Student: The target is a bacteriocin immunity protein from Lactobacillales: MYFLKDTKKKEAIREISLLVNYLESRDDKSSGLLDIIDVLKQVYKNLEDAKNPEALLNKLINYIRSVAMQYKIHFPSKEEKLIIDLEVLGQRAGLNGRYMADFSDKSQFYSLLENIPRHN

The starting binder is a nanobody: EVQLVESGGGLVQAGGSLGLSCSASGLTFELYRMGWYRQAPGKQREFVARINLVDTTKYADTVKGRFTISRDNAKNTVYLQMNSLKPEDTAVYYCSSENITGERYWGQGTLVTVSS

Backbone model:
Amino acid sequence: MYFLKDTKKKEAIREISLLVNYLESRDDKSSGLLDIIDVLKQVYKNLEDAKNPEALLNKLINYIRSVAMQYKIHFPSKEEKLIIDLEVLGQRAGLNGRYMADFSDKSQFYSLLENIPRHN
Amino acid sequence: EVQLVESGGGLVQAGGSLGLSCSASGLTFELYRMGWYRQAPGKQREFVARINLVDTTKYADTVKGRFTISRDNAKNTVYLQMNSLKPEDTAVYYCSSENITGERYWGQGTLVTVSS
């Protein structure tokens, strides 16, 4: 089992924080974009103590790409660079394998004790 | 331990200018949205300005065009440039910080007095 090094965790936390701020700065936000923002914040909370932070990042990127496709969300180059950087940090998690029927399932980022924010 | 320390307050004549700064320690400054609030005697604390991690700014309507917020991540410092000051700008000005999950901190404030 591989763990993301502390330096790469800090890089991911910074990039997630920047991405959230870019997305929140948009004037018009679909429910899909609001869900992406919620999931980014949830991963931010969970990443430091994650058992497998690379797998968590891989799930995050799969979620972002799936929801963006569904809602036709475009990412300008500054945002796309952040997403790609996070994708690179998470791709090594493929060693653990993951089976998801729906990459756009928001609940996969929340514990049973947490409330999942709604935007519809 | 997080500390936010405001400076630059003082007495200034109406129509004048004053620059405030707020130095932060004990946090990863670049991950925090920074802001300024103010409280006049007997009034509720009110929003003045904020700047997020990607330099997007927002201002209260009462200060738009007169006040400018900026940040310097290398110095862990946020600034408030106040121009065309009015007596109604008299207040204690507070620095605030907030990360993307809502974790928030406050400074102890710096007094700005605008005389007519």

Where do they meet?

Tutor: On a helical surface of the target. All structures and binding changes here are computational predictions, not observations. Numbering is sequential along each chain, with no antibody scheme.

In the binder's CDR1, E30 forms a salt bridge with target R14, and L31 rests against that arginine. In CDR2, N52 hydrogen-bonds to target N21 and S25, L53 lies against S17 and N21, V54 against N21 and Y22, and T56 hydrogen-bonds to S25. In CDR3, I100 sits among target S17, V20, K41 and Y44, while T101 meets Y44 and K45.

Student: Does the binder mutant N52Q/T56S/N99W enhance binding?

Tutor: No, predicted binding falls sharply. It changes the CDR2 hydrogen-bonding residues and adds a bulky ring where N99 only grazes target Y44. No reliable pose emerges, so the cause is unclear. The starting design remains the parent, the best so far, on which mutants are built.

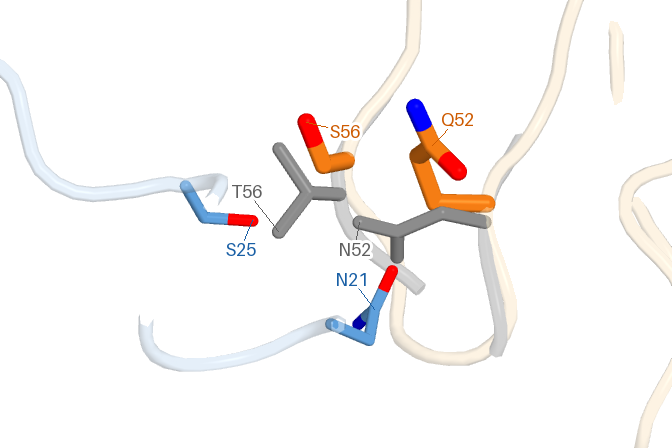
N52Q and T56S near target N21 and S25, with old side chains gray, new ones orange and target residues blue. Only one of the repeated predictions is pictured each time, with dashes for its possible hydrogen bonds; the text follows the consensus of the predictions, so the two can differ.

Student: True or false: N52M/L53S/T101Y would cost some binding.

Tutor: True, binding is predicted to drop. Methionine cannot reproduce N52's hydrogen bonds, serine offers target S17 and N21 less surface, and tyrosine adds bulk by target Y44 and K45. Any could matter, but the mutant's placement is uncertain.

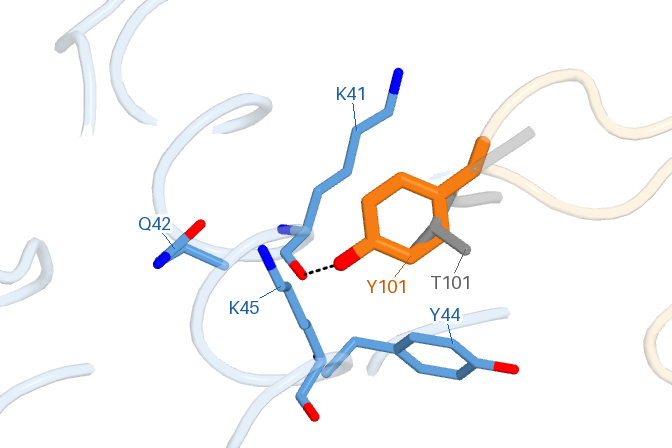
T101Y beside target K41, Q42, Y44 and K45.

Student: Would L53E/I100G/T101I hurt how this binder sticks?

Tutor: Yes, it's predicted to hurt badly. Glycine removes the side chain that reaches target S17, V20, K41 and Y44. That is a plausible cost, but with three mutations and no dependable pose, it is only an inference.

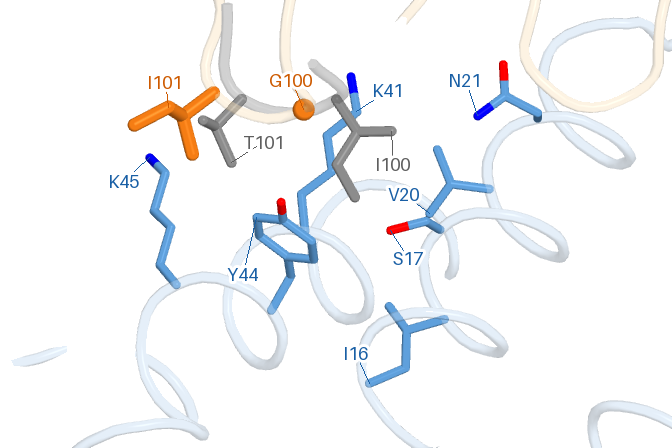
I100G and T101I laid onto the parent's pose, with target I16, S17, V20, N21, K41, Y44 and K45.

Student: Does L31F/L53K/T56S improve binding?

Tutor: No, modelled binding is much weaker. A ring replaces the leucine against target R14, a positive charge replaces the one against S17 and N21, and binder position 56 loses a methyl. The new contacts are too uncertain to separate these effects.

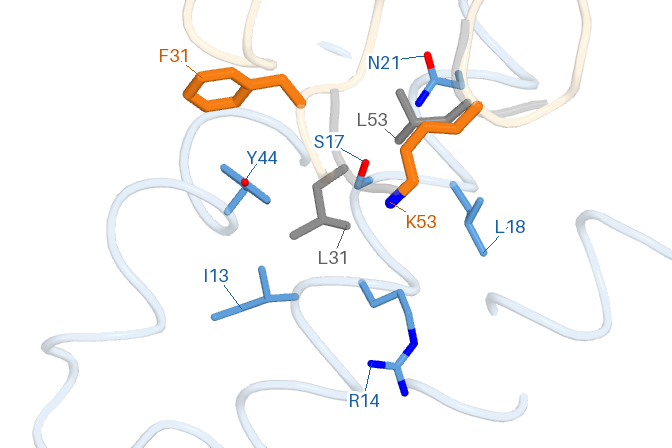
L53K and L31F with target I13, R14, S17, L18, N21 and Y44.

Student: True or false: N99I/I100W would weaken binding.

Tutor: True, the computed loss is large. Tryptophan may be too big for the space I100 occupies by target V20 and Y44, though there is no trustworthy pose to show that, and N99I could contribute.

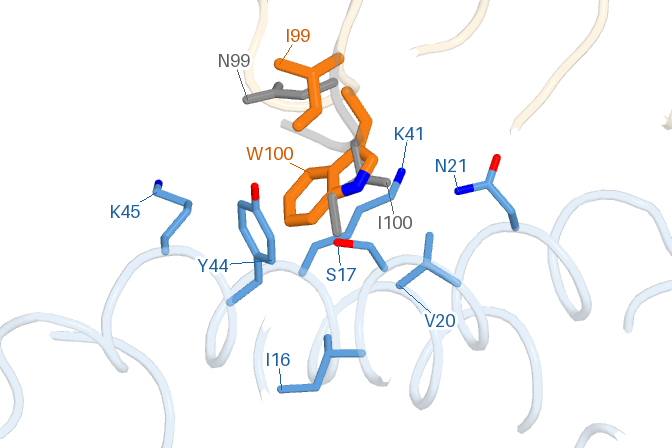
I100W and N99I near target I16, S17, V20, N21, K41, Y44 and K45.

Student: Would L53S/I100F hurt the binder's grip?

Tutor: Yes, it's expected to hurt a lot, again leaving no settled pose. Phenylalanine keeps binder position 100 hydrophobic but swaps a branched shape for a flat ring. Either that or shrinking the leucine against target S17 and N21 might be responsible.

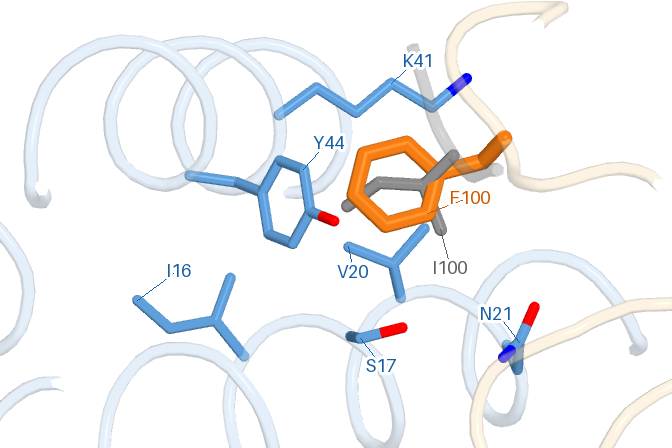
I100F among target I16, S17, V20, N21, K41 and Y44.

Student: Does T56D enhance binding?

Tutor: Yes, predicted binding improves, and this mutant becomes the parent. Aspartate still touches target S25 but loses threonine's hydrogen bond, while binder L53 gains contact with target L18. That hydrogen bond appears dispensable, and the gain may come from how the loop settles.

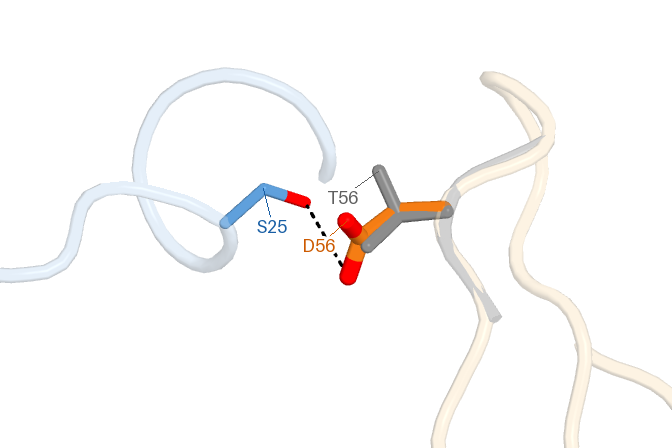
T56D beside target S25.

Student: True or false: L31H/N52Q would cost this new parent some binding.

Tutor: True, a great deal in the prediction. Histidine makes the contact with target R14 more polar, and glutamine lengthens the side chain that bonds to target N21 and S25. Both N52Q mutants so far fare poorly, suggesting reach matters, but neither isolates it or gives a reliable pose.

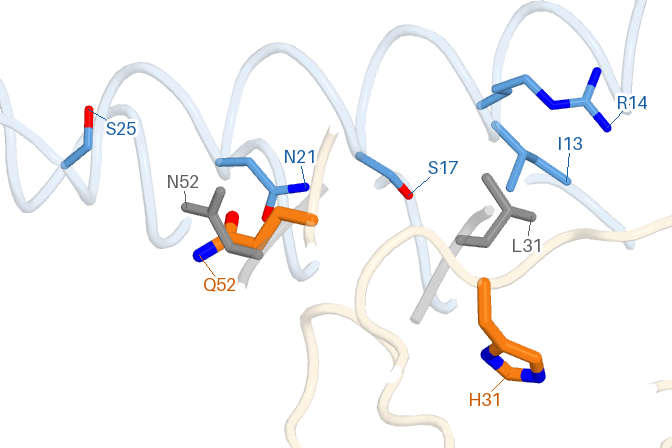
L31H and N52Q with target I13, R14, S17, N21 and S25.

Student: Would R33I/L53G/T101I hurt how it sticks?

Tutor: No, it's predicted to help, and all three mutations carry forward. I101 keeps threonine's contacts with target Y44 and K45 and adds K41, plausibly because an aromatic ring and the carbon stems of lysines suit a nonpolar partner. G53 gives up most of leucine's contact, including a backbone hydrogen bond to target N21. I33 brushes that asparagine, whereas R33 has no steady contact.

Binder N52 now bonds to the backbone of target N21, and binder N99 settles against target Y44. No single mutation can take the credit.

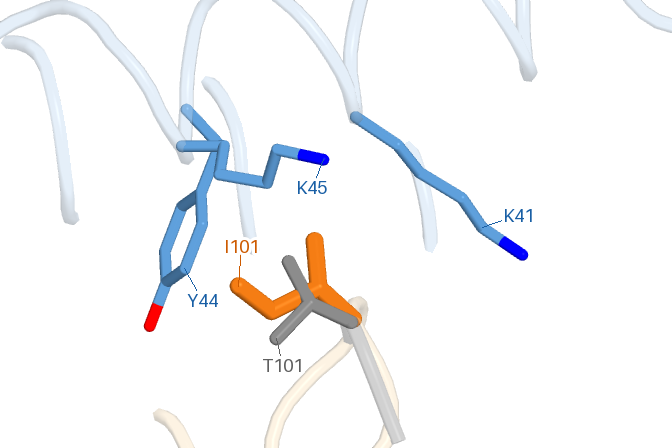
T101I with target K41, Y44 and K45.

Student: Does T28D strengthen binding?

Tutor: No, computed binding is essentially unaltered, so the parent stays. Neither residue at this CDR1 position steadily touches the target. Elsewhere, binder L31 gains target L18 and binder I100 loses target K41, with no clear net effect.

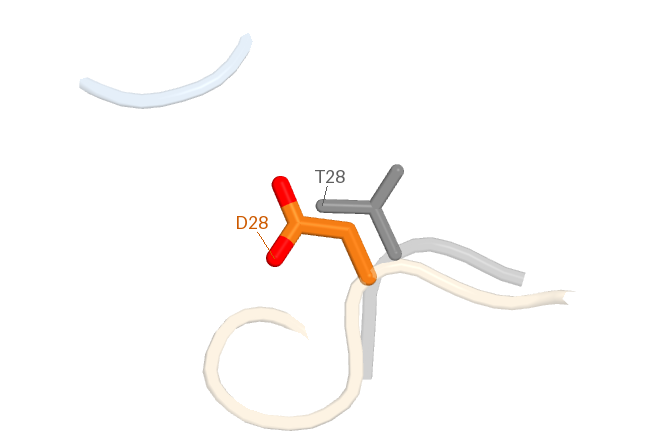
T28D, with no target residue close enough to draw.

Student: True or false: E30W would cost some binding.

Tutor: True, predicted binding drops steeply. Tryptophan still lies against target R14 and also reaches L18, but the salt bridge is gone. Since this mutation stands alone, it suggests that pairing with the arginine's charge is worth more than extra nonpolar contact.

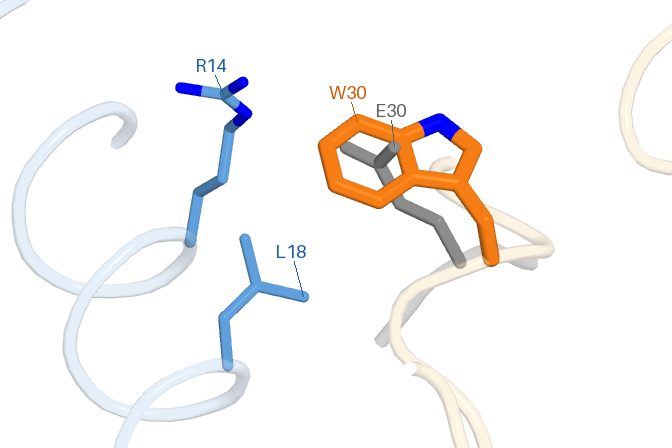
E30W beside target R14 and L18.

Student: Would L31M/N52T/V54P hurt binding?

Tutor: Yes, severely in the model. M31 spreads beyond target R14 to I13, S17 and Y44, and P54 keeps valine's contacts with target N21 and Y22. But T52 loses the hydrogen bonds to target S25 and the N21 backbone. That looks the likeliest cost, although proline could also constrain the loop.

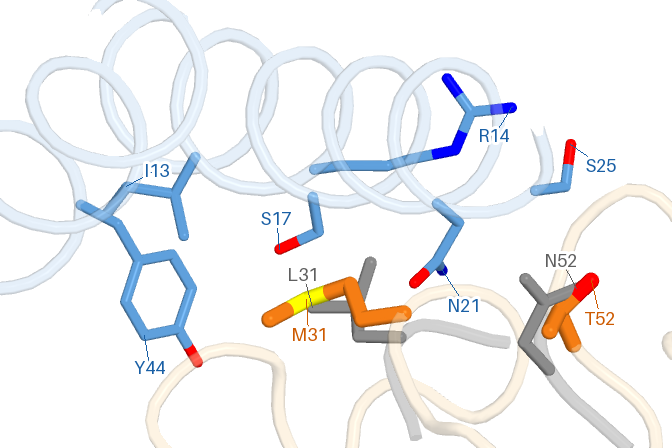
L31M and N52T with target I13, R14, S17, N21, S25 and Y44.

Student: Does G53E enhance binding?

Tutor: No, it greatly reduces predicted binding, with no credible pose. Glycine only skims target L18 and N21. Earlier parents accommodate leucine here, so size alone is an incomplete explanation. A charge beside target L18 may be costly, or the loop may now need glycine's flexibility.

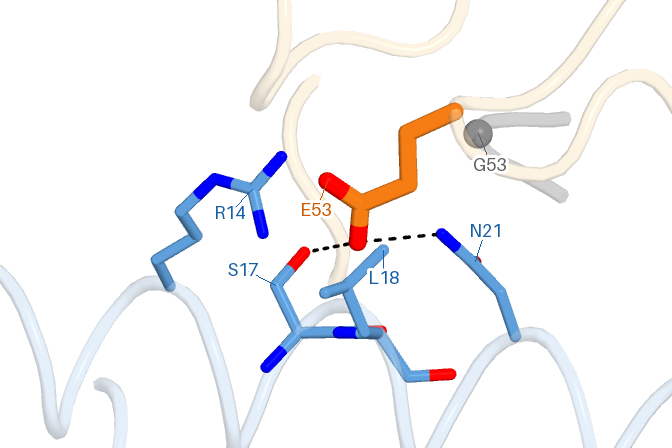
G53E near target R14, S17, L18 and N21.

Student: True or false: I33M/D56I would weaken binding.

Tutor: False; it gains binding in the model and becomes the parent. I56 rests on target S25 as aspartate does, while M33 loses the faint touch on target N21. Binder V54 picks up target L18, and binder N99 eases away from target Y44. Better nonpolar packing around CDR2 may help, but the two mutations aren't separated.

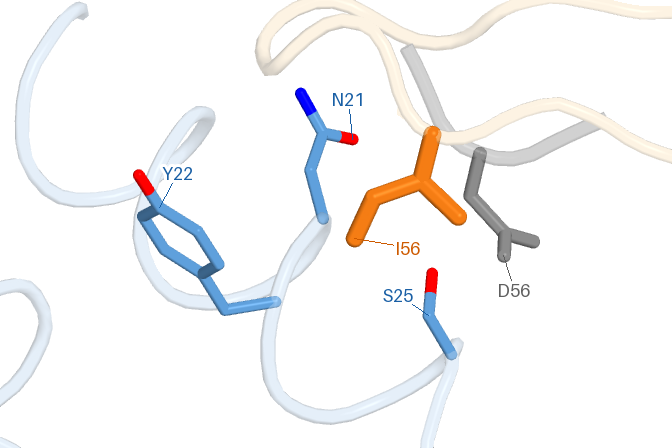
D56I with target N21, Y22 and S25.

Student: Would I101W hurt how this parent sticks?

Tutor: Yes, it's predicted to hurt greatly. Tryptophan keeps target Y44 and K45 but loses K41. Binder I100 gains a backbone hydrogen bond to that lysine yet leaves target S17. Farther off, binder N52 loses its bond to target S25, and binder E30 its packing against target R14. The large ring seems to shift the whole interface.

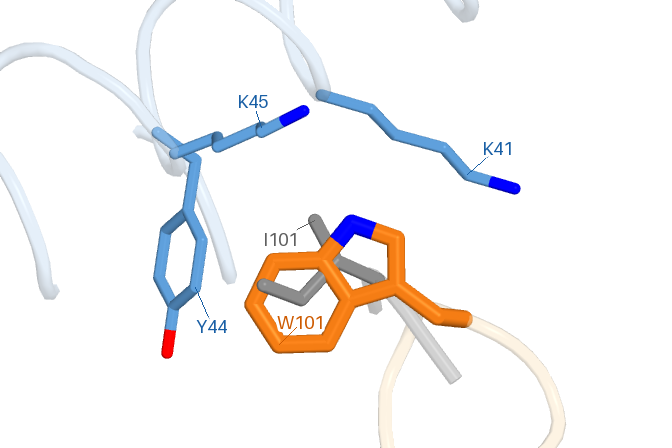
I101W beside target K41, Y44 and K45.

Student: Does G53W/I56L/I100L improve binding?

Tutor: No, expected binding is far weaker. Tryptophan may crowd target L18 and N21, while the leucines alter the branching against target S25 and the patch around V20. Without a dependable pose, I can't apportion the loss.

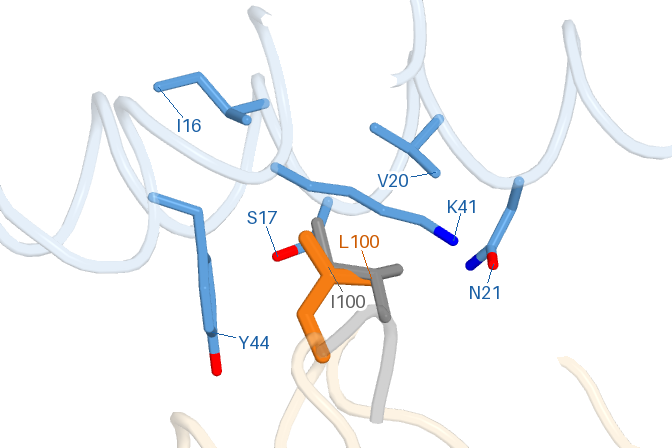
I100L among target I16, S17, V20, N21, K41 and Y44.

Student: True or false: N52F/N99S would cost some binding.

Tutor: True, the modelled loss is large. S99 grazes target Y44 just as asparagine does. F52 lies against target S17, L18 and N21 without the old hydrogen bonds, and binder V54 loses target L18, N21 and Y22. This points to the ring displacing CDR2, though it doesn't clear N99S.

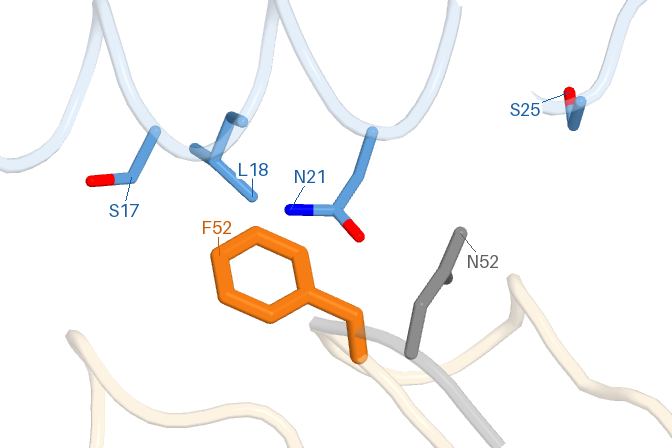
N52F with target S17, L18, N21 and S25.

Student: Would I56E hurt the binder's hold?

Tutor: Yes, it's predicted to hurt. Both side chains touch target S25, so the contacts don't explain it. Glutamate may pay more to shed water, but T56D helps in an earlier parent, so this is no general rule against acids here.

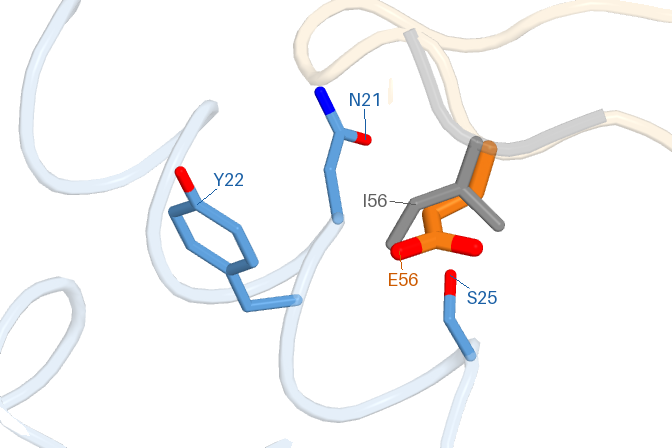
I56E near target N21, Y22 and S25.

Student: Which design comes out best overall?

Tutor: The one carrying R33M/L53G/T56I/T101I, with a confidently modelled interface and far better predicted binding than the start: EVQLVESGGGLVQAGGSLGLSCSASGLTFELYMMGWYRQAPGKQREFVARINGVDITKYADTVKGRFTISRDNAKNTVYLQMNSLKPEDTAVYYCSSENIIGERYWGQGTLVTVSS

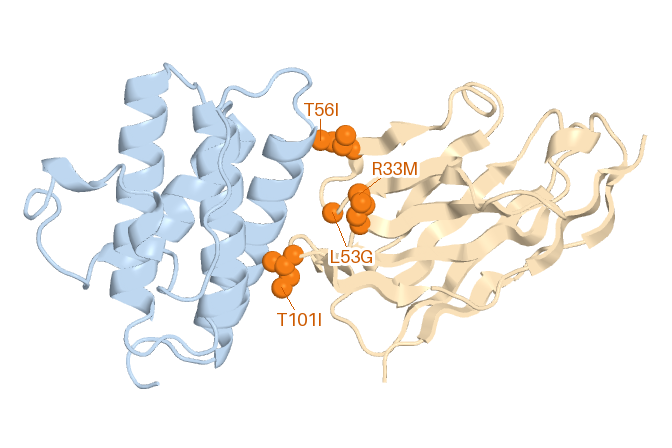
The whole final complex, with the target pale blue, the binder pale orange and side chains that differ from the start as orange spheres.

Student: So what does this target want from a binder?

Tutor: The predictions favor specific polar anchors alongside medium-sized nonpolar side chains. In CDR1, they favor acidic E30 paired with target R14, with L31 beside it. In CDR2, they favor N52's short amide bonding to target S25 and the N21 backbone, V54 against target L18, N21 and Y22, and isoleucine at 56 against target S25. Glycine suits binder position 53, though its benefit is never isolated. In CDR3, they favor branched I100 against target S17, V20, K41 and Y44, and I101 against target K41, Y44 and K45.

They disfavor tryptophan at binder positions 30 and 101, and glutamate at 53 and 56. Every mutant replacing N52 or I100 also fares worse, although always with other mutations present. Avoid trading the salt bridge or N52's hydrogen bonds for bulk, since touching more of the target does not by itself improve predicted binding.